# Shaping a minibinder against a YiiD_Cterm thioesterase

The target is a thioesterase (YiiD_Cterm) from Planctomycetes bacterium Pla133.

Target sequence: MSLYPPYLLGGVRMVAVATDLRGCRVRVRHGLLNRNLNGTVFGGTLYSAADPIYAVLFWQIFAREGRAVRVWTRSASVRFRAPVTTSIEYDFHIDDDVVDRARSALDARGKFEQALHVAGVAPDGKVCVEIETVVHLAAR

Starting minibinder, 65 residues: SPEFVETKVSNPDEVIDFAQQLAKLVKEYPDDGLRRGAEIMLEMILSSATDEEFLKLLKEKIEEV

Folding the sequences together gives this model.
Amino acid sequence: MSLYPPYLLGGVRMVAVATDLRGCRVRVRHGLLNRNLNGTVFGGTLYSAADPIYAVLFWQIFAREGRAVRVWTRSASVRFRAPVTTSIEYDFHIDDDVVDRARSALDARGKFEQALHVAGVAPDGKVCVEIETVVHLAAR
Amino acid sequence: SPEFVETKVSNPDEVIDFAQQLAKLVKEYPDDGLRRGAEIMLEMILSSATDEEFLKLLKEKIEEV
Repeated sequence: MSLYPPYLLGGVRMVAVATDLRGCRVRVRHGLLNRNLNGTVFGGTLYSAADPIYAVLFWQIFAREGRAVRVWTRSASVRFRAPVTTSIEYDFHIDDDVVDRARSALDARGKFEQALHVAGVAPDGKVCVEIETVVHLAAR
Repeated sequence: SPEFVETKVSNPDEVIDFAQQLAKLVKEYPDDGLRRGAEIMLEMILSSATDEEFLKLLKEKIEEV
């Protein structure tokens, strides 16, 4: 599980949440506290802003349905596609069909695993960072 | 489903509900990793609340859990 020193999360905000608990939008500001000497956002900040999101979203979804699940990130990968010289946003979303498949798998086999993707996107539409996490759910 | 789905919260009550669910996770589950993730998400939400009265209410609602 990740460690999050306060300076690594400076300028990270959750700017929107979904009422069905299936998504959120996270903004990483381009600011003095979270950029390196070249004026780009630290790679650690970019990953830390994304690291916990899908696992916690799955937990909330099933907790609200009265289902106790154990959730963790099995693996993750990060691709730094461009320097982050502006604010960027991640748009996390878990599709309805993924939730339905997770529920069915938990009912049938007590476990579910899924690769989920999110991109950090600048205001001009440029994808600066891509993150894939493989999330594992198990019935408690 | 390929249908358009609203994924954004546009009102304070929905933000409060989301934050209370995260606070419940922090309080009720022994898994340190998931707890830490929920704590971080709560900090991200608190950082987004620029209205002082709303921030105070949000903190109060989180503490009620």

The site is largely nonpolar. The binder's first helix lies against target Val17, Leu21, Trp59 and Gln60, while its second covers target Met14, Ile53 and Val56. A salt bridge joins binder Asp17 to target Arg64.

All structures here, and all judgments about binding, are computed rather than measured. Each step makes one mutation in the baseline, the best design so far. Residues belong to the binder unless marked as the target's.

## The target's strand edge and helical face

Step 1. Thr7, in a loop, only grazes target Val17. Is the Thr7 to Ile variant a poorer binder than the baseline?

Result: No, it is predicted to bind better and becomes the baseline. Ile7 lies along target Met14 through Val17 and forms a backbone hydrogen bond with target Val15. A fully nonpolar side chain probably settles the loop against this hydrophobic strand.

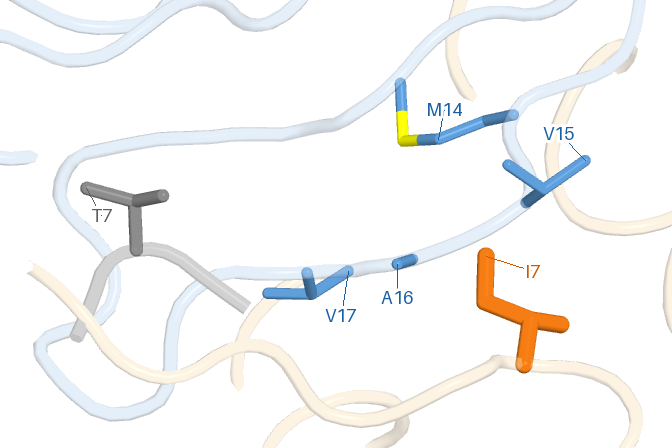
Thr7 to Ile by target Met14 through Val17, with the old binder laid onto the new pose (old side chain gray, new orange, target residues blue). These views use one predicted model apiece and draw its polar contacts as dashes; only those that persist from model to model count as bonds in the text.

Step 2. Leu25, in the first helix, rests on target Trp59. Would ordering Leu25 to Trp give you a better binder?

Result: No, the prediction is a far worse binder. Trp25 adds target Gln60 and Ala63, but Ile7 loses target Ala16 and Val17. The bulky ring may shift the binder at the strand's expense.

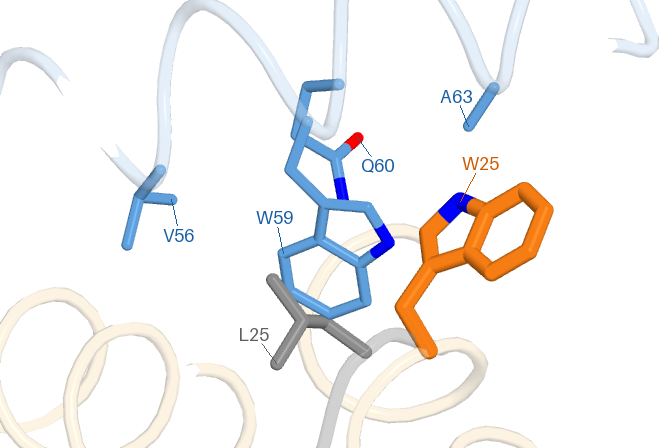
Leu25 to Trp, with target Trp59, Gln60 and Ala63.

Step 3. Ile45, in the second helix, touches target Met14. Would an Ile45 to Trp variant lose grip?

Result: Yes, its predicted grip loosens greatly. No reliable bound arrangement emerges, perhaps because an indole ring needs more room than this spot offers.

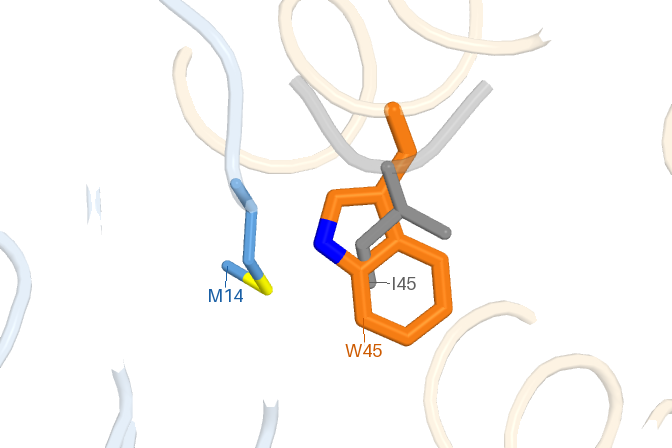
Ile45 to Trp, with target Met14.

Step 4. Glu6, in the binder's strand, skims target Val15 and Ala16. Does binding rise after Glu6 to Tyr?

Result: No, computed binding falls sharply. Tyr6 meets target Ala16 and hydrogen-bonds to target Arg25, but Ile7 again loses target Ala16 and Val17. The new contacts apparently fail to repay that disturbance.

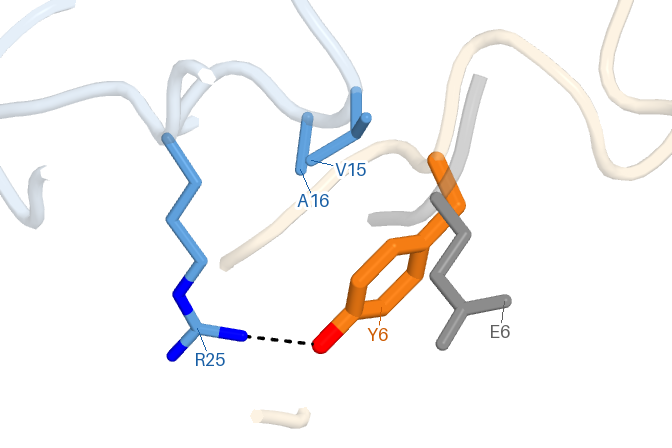
Glu6 to Tyr, with target Val15, Ala16 and Arg25.

## The second helix and target Met14

Step 5. Met41 nestles among target Met14, Ile53 and Val56. Is the Met41 to Arg variant a poorer binder?

Result: Yes, it is predicted to be far poorer, and its placement is uncertain. Burying a charge among these nonpolar side chains would probably cost hydration with little in return.

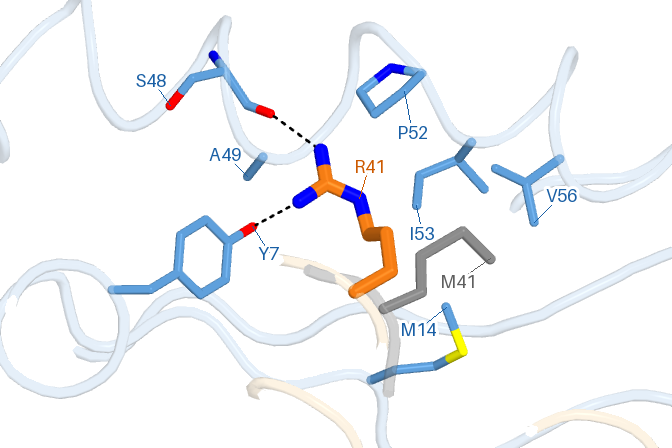
Met41 to Arg, with target residues including Met14, Ile53 and Val56.

Step 6. Ser48 hydrogen-bonds to the backbone of target Met14. Would ordering Ser48 to Gly give you a better binder?

Result: Yes, a better binder is predicted, and Gly48 joins Ile7 in the baseline. Glycine gives up the hydrogen bond and only brushes target Arg13 and Met14. Meanwhile, Leu22 and Leu25 gain contact with target Gln60, and Leu25 reaches target Ala63. Removing the side chain may let the whole binder seat more comfortably.

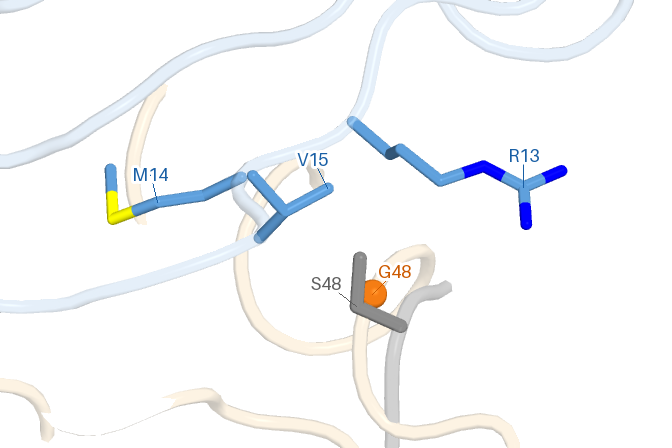
Ser48 to Gly, with target Arg13, Met14 and Val15.

## The first helix and the loop beyond it

Step 7. Tyr29, in the loop between the helices, leans on target Trp59 and Arg140. Would a Tyr29 to Phe variant lose grip?

Result: Yes, its modelled grip is much looser. Phe29 keeps target Trp59 but loses target Arg140, and Leu22 leaves target Gln60. The tyrosine hydroxyl seems to matter, possibly by giving the ring extra reach and a polar tip.

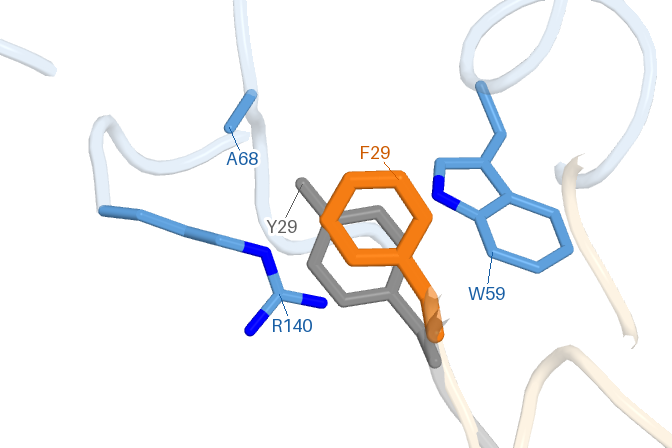
Tyr29 to Phe, with target Trp59, Ala68 and Arg140.

Step 8. Glu14, in the first helix, sits against target Leu21. Does binding rise after Glu14 to Ile?

Result: Yes, predicted binding rises, and the baseline now carries Ile7, Ile14 and Gly48. Ile14 rests on target Val17 and Thr19, while Phe18 picks up target Leu21. A branched hydrocarbon probably suits this mostly nonpolar patch better than a carboxylate does.

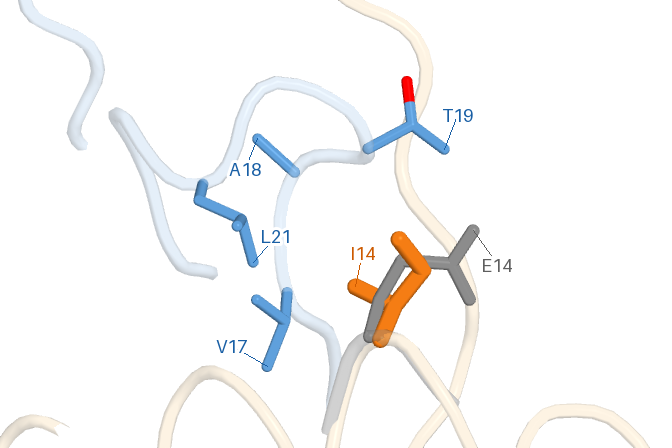
Glu14 to Ile, with target Val17, Thr19 and Leu21.

Step 9. Neighbouring Val15 makes only glancing contact with target Val17. Is the Val15 to Thr variant a poorer binder?

Result: Yes, far poorer by prediction, with no dependable bound structure. The target contacts do not explain this. Valine may support the binder's own core, where a hydroxyl would be unwelcome.

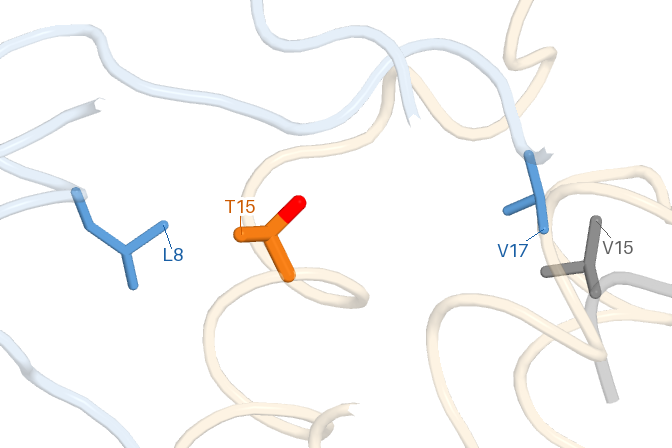
Val15 to Thr, laid onto the earlier design's pose, with target Leu8 and Val17.

## Around target Val56 and Trp59

Step 10. Ala38, in the second helix, scarcely reaches target Val56 and Trp59. Would ordering Ala38 to Phe give you a better binder?

Result: No, a far worse one is expected. Phe38 contacts target Tyr4, Tyr7, Met14, Pro52 and Val56, but the binder docks differently. The ring probably cannot fit the original arrangement, so its new contacts come at the cost of the overall fit.

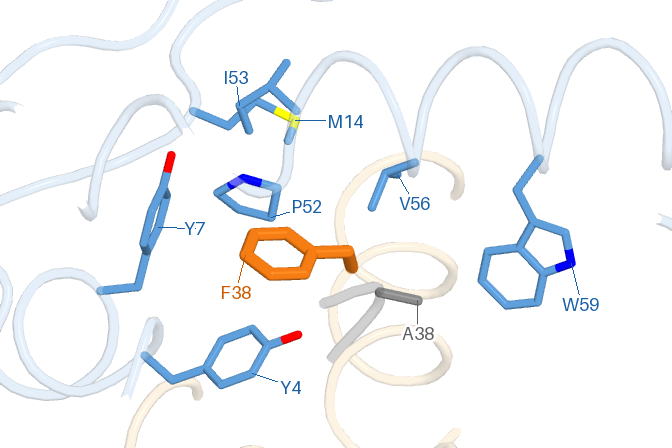
Ala38 to Phe, with target residues including Tyr4, Tyr7, Met14, Pro52 and Val56.

Step 11. Leu22, in the first helix, presses against target Gln60. Would a Leu22 to Ala variant lose grip?

Result: Yes, its computed grip weakens greatly. Ala22 hardly reaches target Gln60, Leu25 loses that residue, and a backbone hydrogen bond between Asp17 and target Arg64 disappears. Leucine's bulk likely braces this stretch of helix.

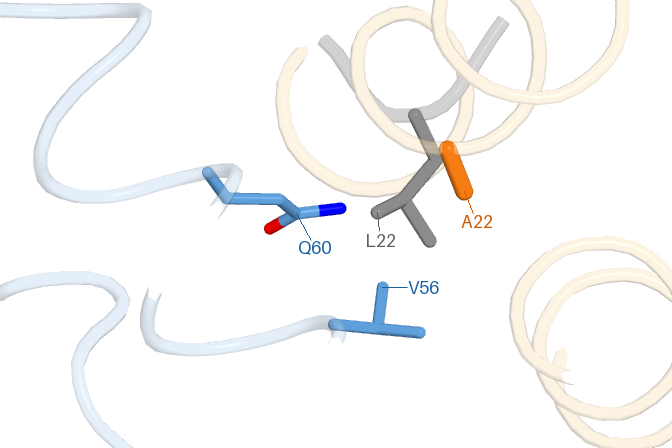
Leu22 to Ala, with target Val56 and Gln60.

Step 12. Tyr29 still spans target Trp59 and Arg140. Does binding rise after Tyr29 to Leu?

Result: No, predicted binding falls. Leu29 makes no lasting target contact, and Asp32 loses both target Trp59 and its salt bridge to target Arg140. Tyrosine may organize this loop, though the contacts do not explain why leucine costs less than phenylalanine.

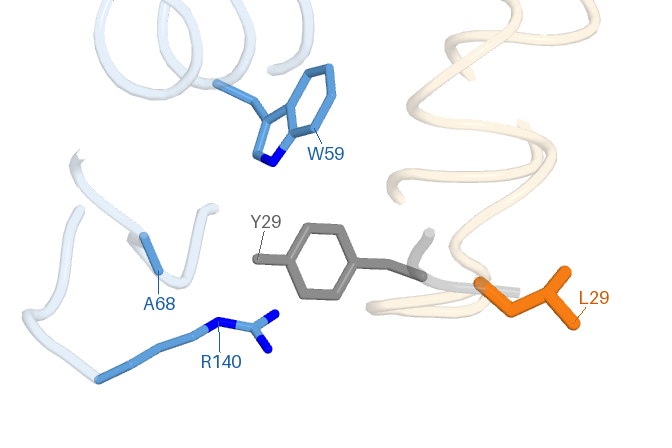
Tyr29 to Leu, with target Trp59, Ala68 and Arg140.

Step 13. Leu34, early in the second helix, touches target Ala55, Val56, Trp59 and Val71. Is the Leu34 to Pro variant a poorer binder?

Result: No, it is predicted to be about equivalent, and the baseline keeps leucine. Pro34 retains these partners except target Ala55, while Asp32 gains a hydrogen bond to target Trp59. Proline is often tolerated near the start of a helix, which may apply here.

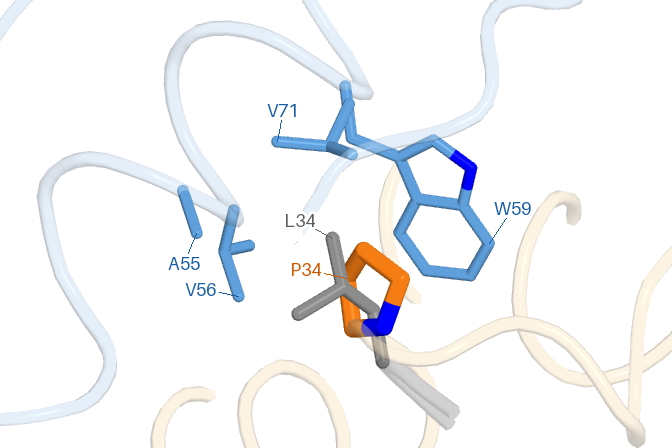
Leu34 to Pro, with target Ala55, Val56, Trp59 and Val71.

## Across the target's sheet and helical face

Step 14. Phe4, in the binder's strand, covers target Ala16, Val17, Ala18, Cys24 and Arg25. Would ordering Phe4 to Glu give you a better binder?

Result: No, a worse binder is predicted. Glu4 keeps target Ala16 and Ala18 and forms a salt bridge with target Arg25, but lies near the negative charge of target Asp91. Repulsion and reduced nonpolar coverage probably outweigh the bridge.

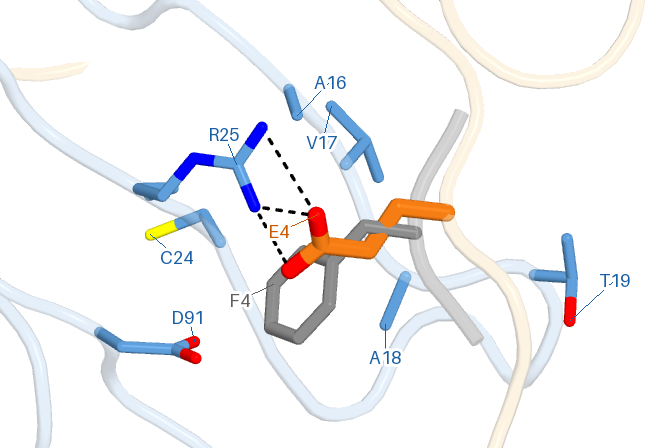
Phe4 to Glu, with target residues including Ala16, Ala18, Arg25 and Asp91.

Step 15. The baseline's Tyr29 lies against target Trp59 and Arg140. Would a Tyr29 to Arg variant lose grip?

Result: Yes, its predicted grip loosens drastically, and it cannot be placed with confidence. Repulsion from target Arg140 is plausible. Together, the Phe, Leu and Arg variants suggest that this position needs both ring and hydroxyl.

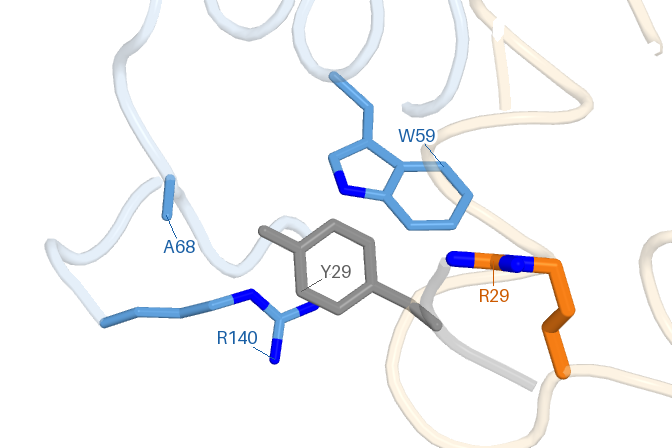
Tyr29 to Arg, laid onto the earlier design's pose, with target Trp59, Ala68 and Arg140.

Step 16. Met44, in the second helix, sits among target Val12, Arg13, Met14, Val26, Ala49 and Ile53, with a backbone hydrogen bond to target Met14. Does binding rise after Met44 to Leu?

Result: No, computed binding falls steeply, leaving no trustworthy model of the complex. Both residues are hydrophobic, so shape is the likely issue: slender, flexible methionine can reach where shorter, branched leucine cannot.

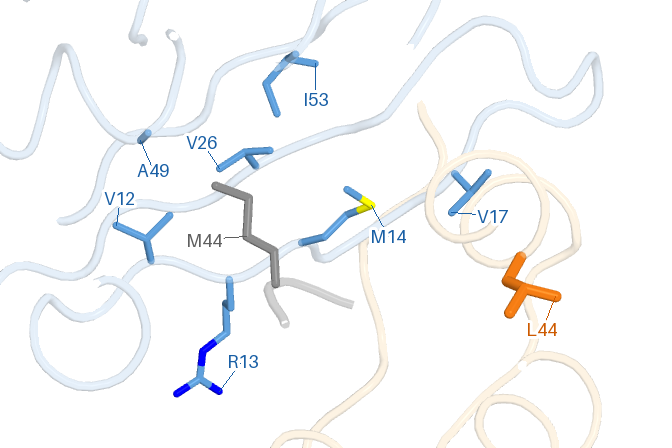
Met44 to Leu, laid onto the earlier design's pose, with target residues including Val12, Met14, Val26 and Ile53.

## The whole interface

The best design combines Thr7 to Ile, Glu14 to Ile and Ser48 to Gly. It is predicted to bind far better than the starting design, and its interface is modelled with confidence.

Final sequence: SPEFVEIKVSNPDIVIDFAQQLAKLVKEYPDDGLRRGAEIMLEMILSGATDEEFLKLLKEKIEEV

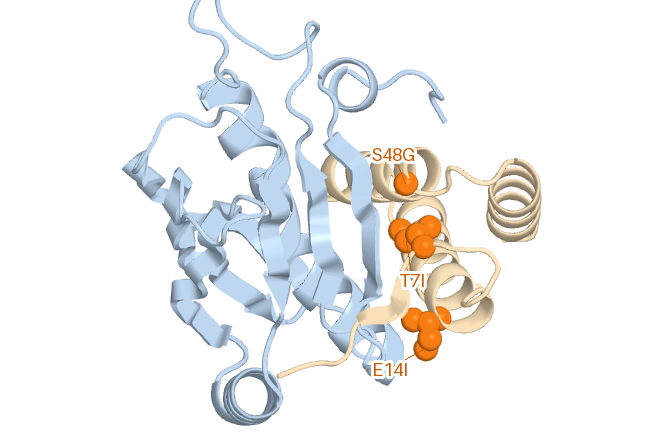
The final complex, with the target pale blue, the binder pale orange and side chains that differ from the start as orange spheres.

Along the target's strands, the predictions favor nonpolar side chains at Phe4, Ile7 and Ile14, alongside backbone pairing through Glu3, Val5 and Ile7. Around target Met14 and Ile53, they favor flexible methionines at 41 and 44, a moderately sized Ile45 and glycine at 48. On the target's helical face, they favor leucines at 22 and 25 and tyrosine at 29, while position 34 accepts leucine or proline. Phe18 and the salt bridges from Asp17 and Asp32 also belong to the modelled interface, though no step tests them directly.

The predictions disfavor large aromatic rings at 6, 25, 38 and 45, glutamate at 4, and arginine at 29 or 41. They also argue against trimming Leu22, and against the seemingly mild swaps Val15 to Thr, Tyr29 to Phe and Met44 to Leu. Overall, they favor side chains that match the local surface while leaving the binder seated on both the target's strands and its helical face.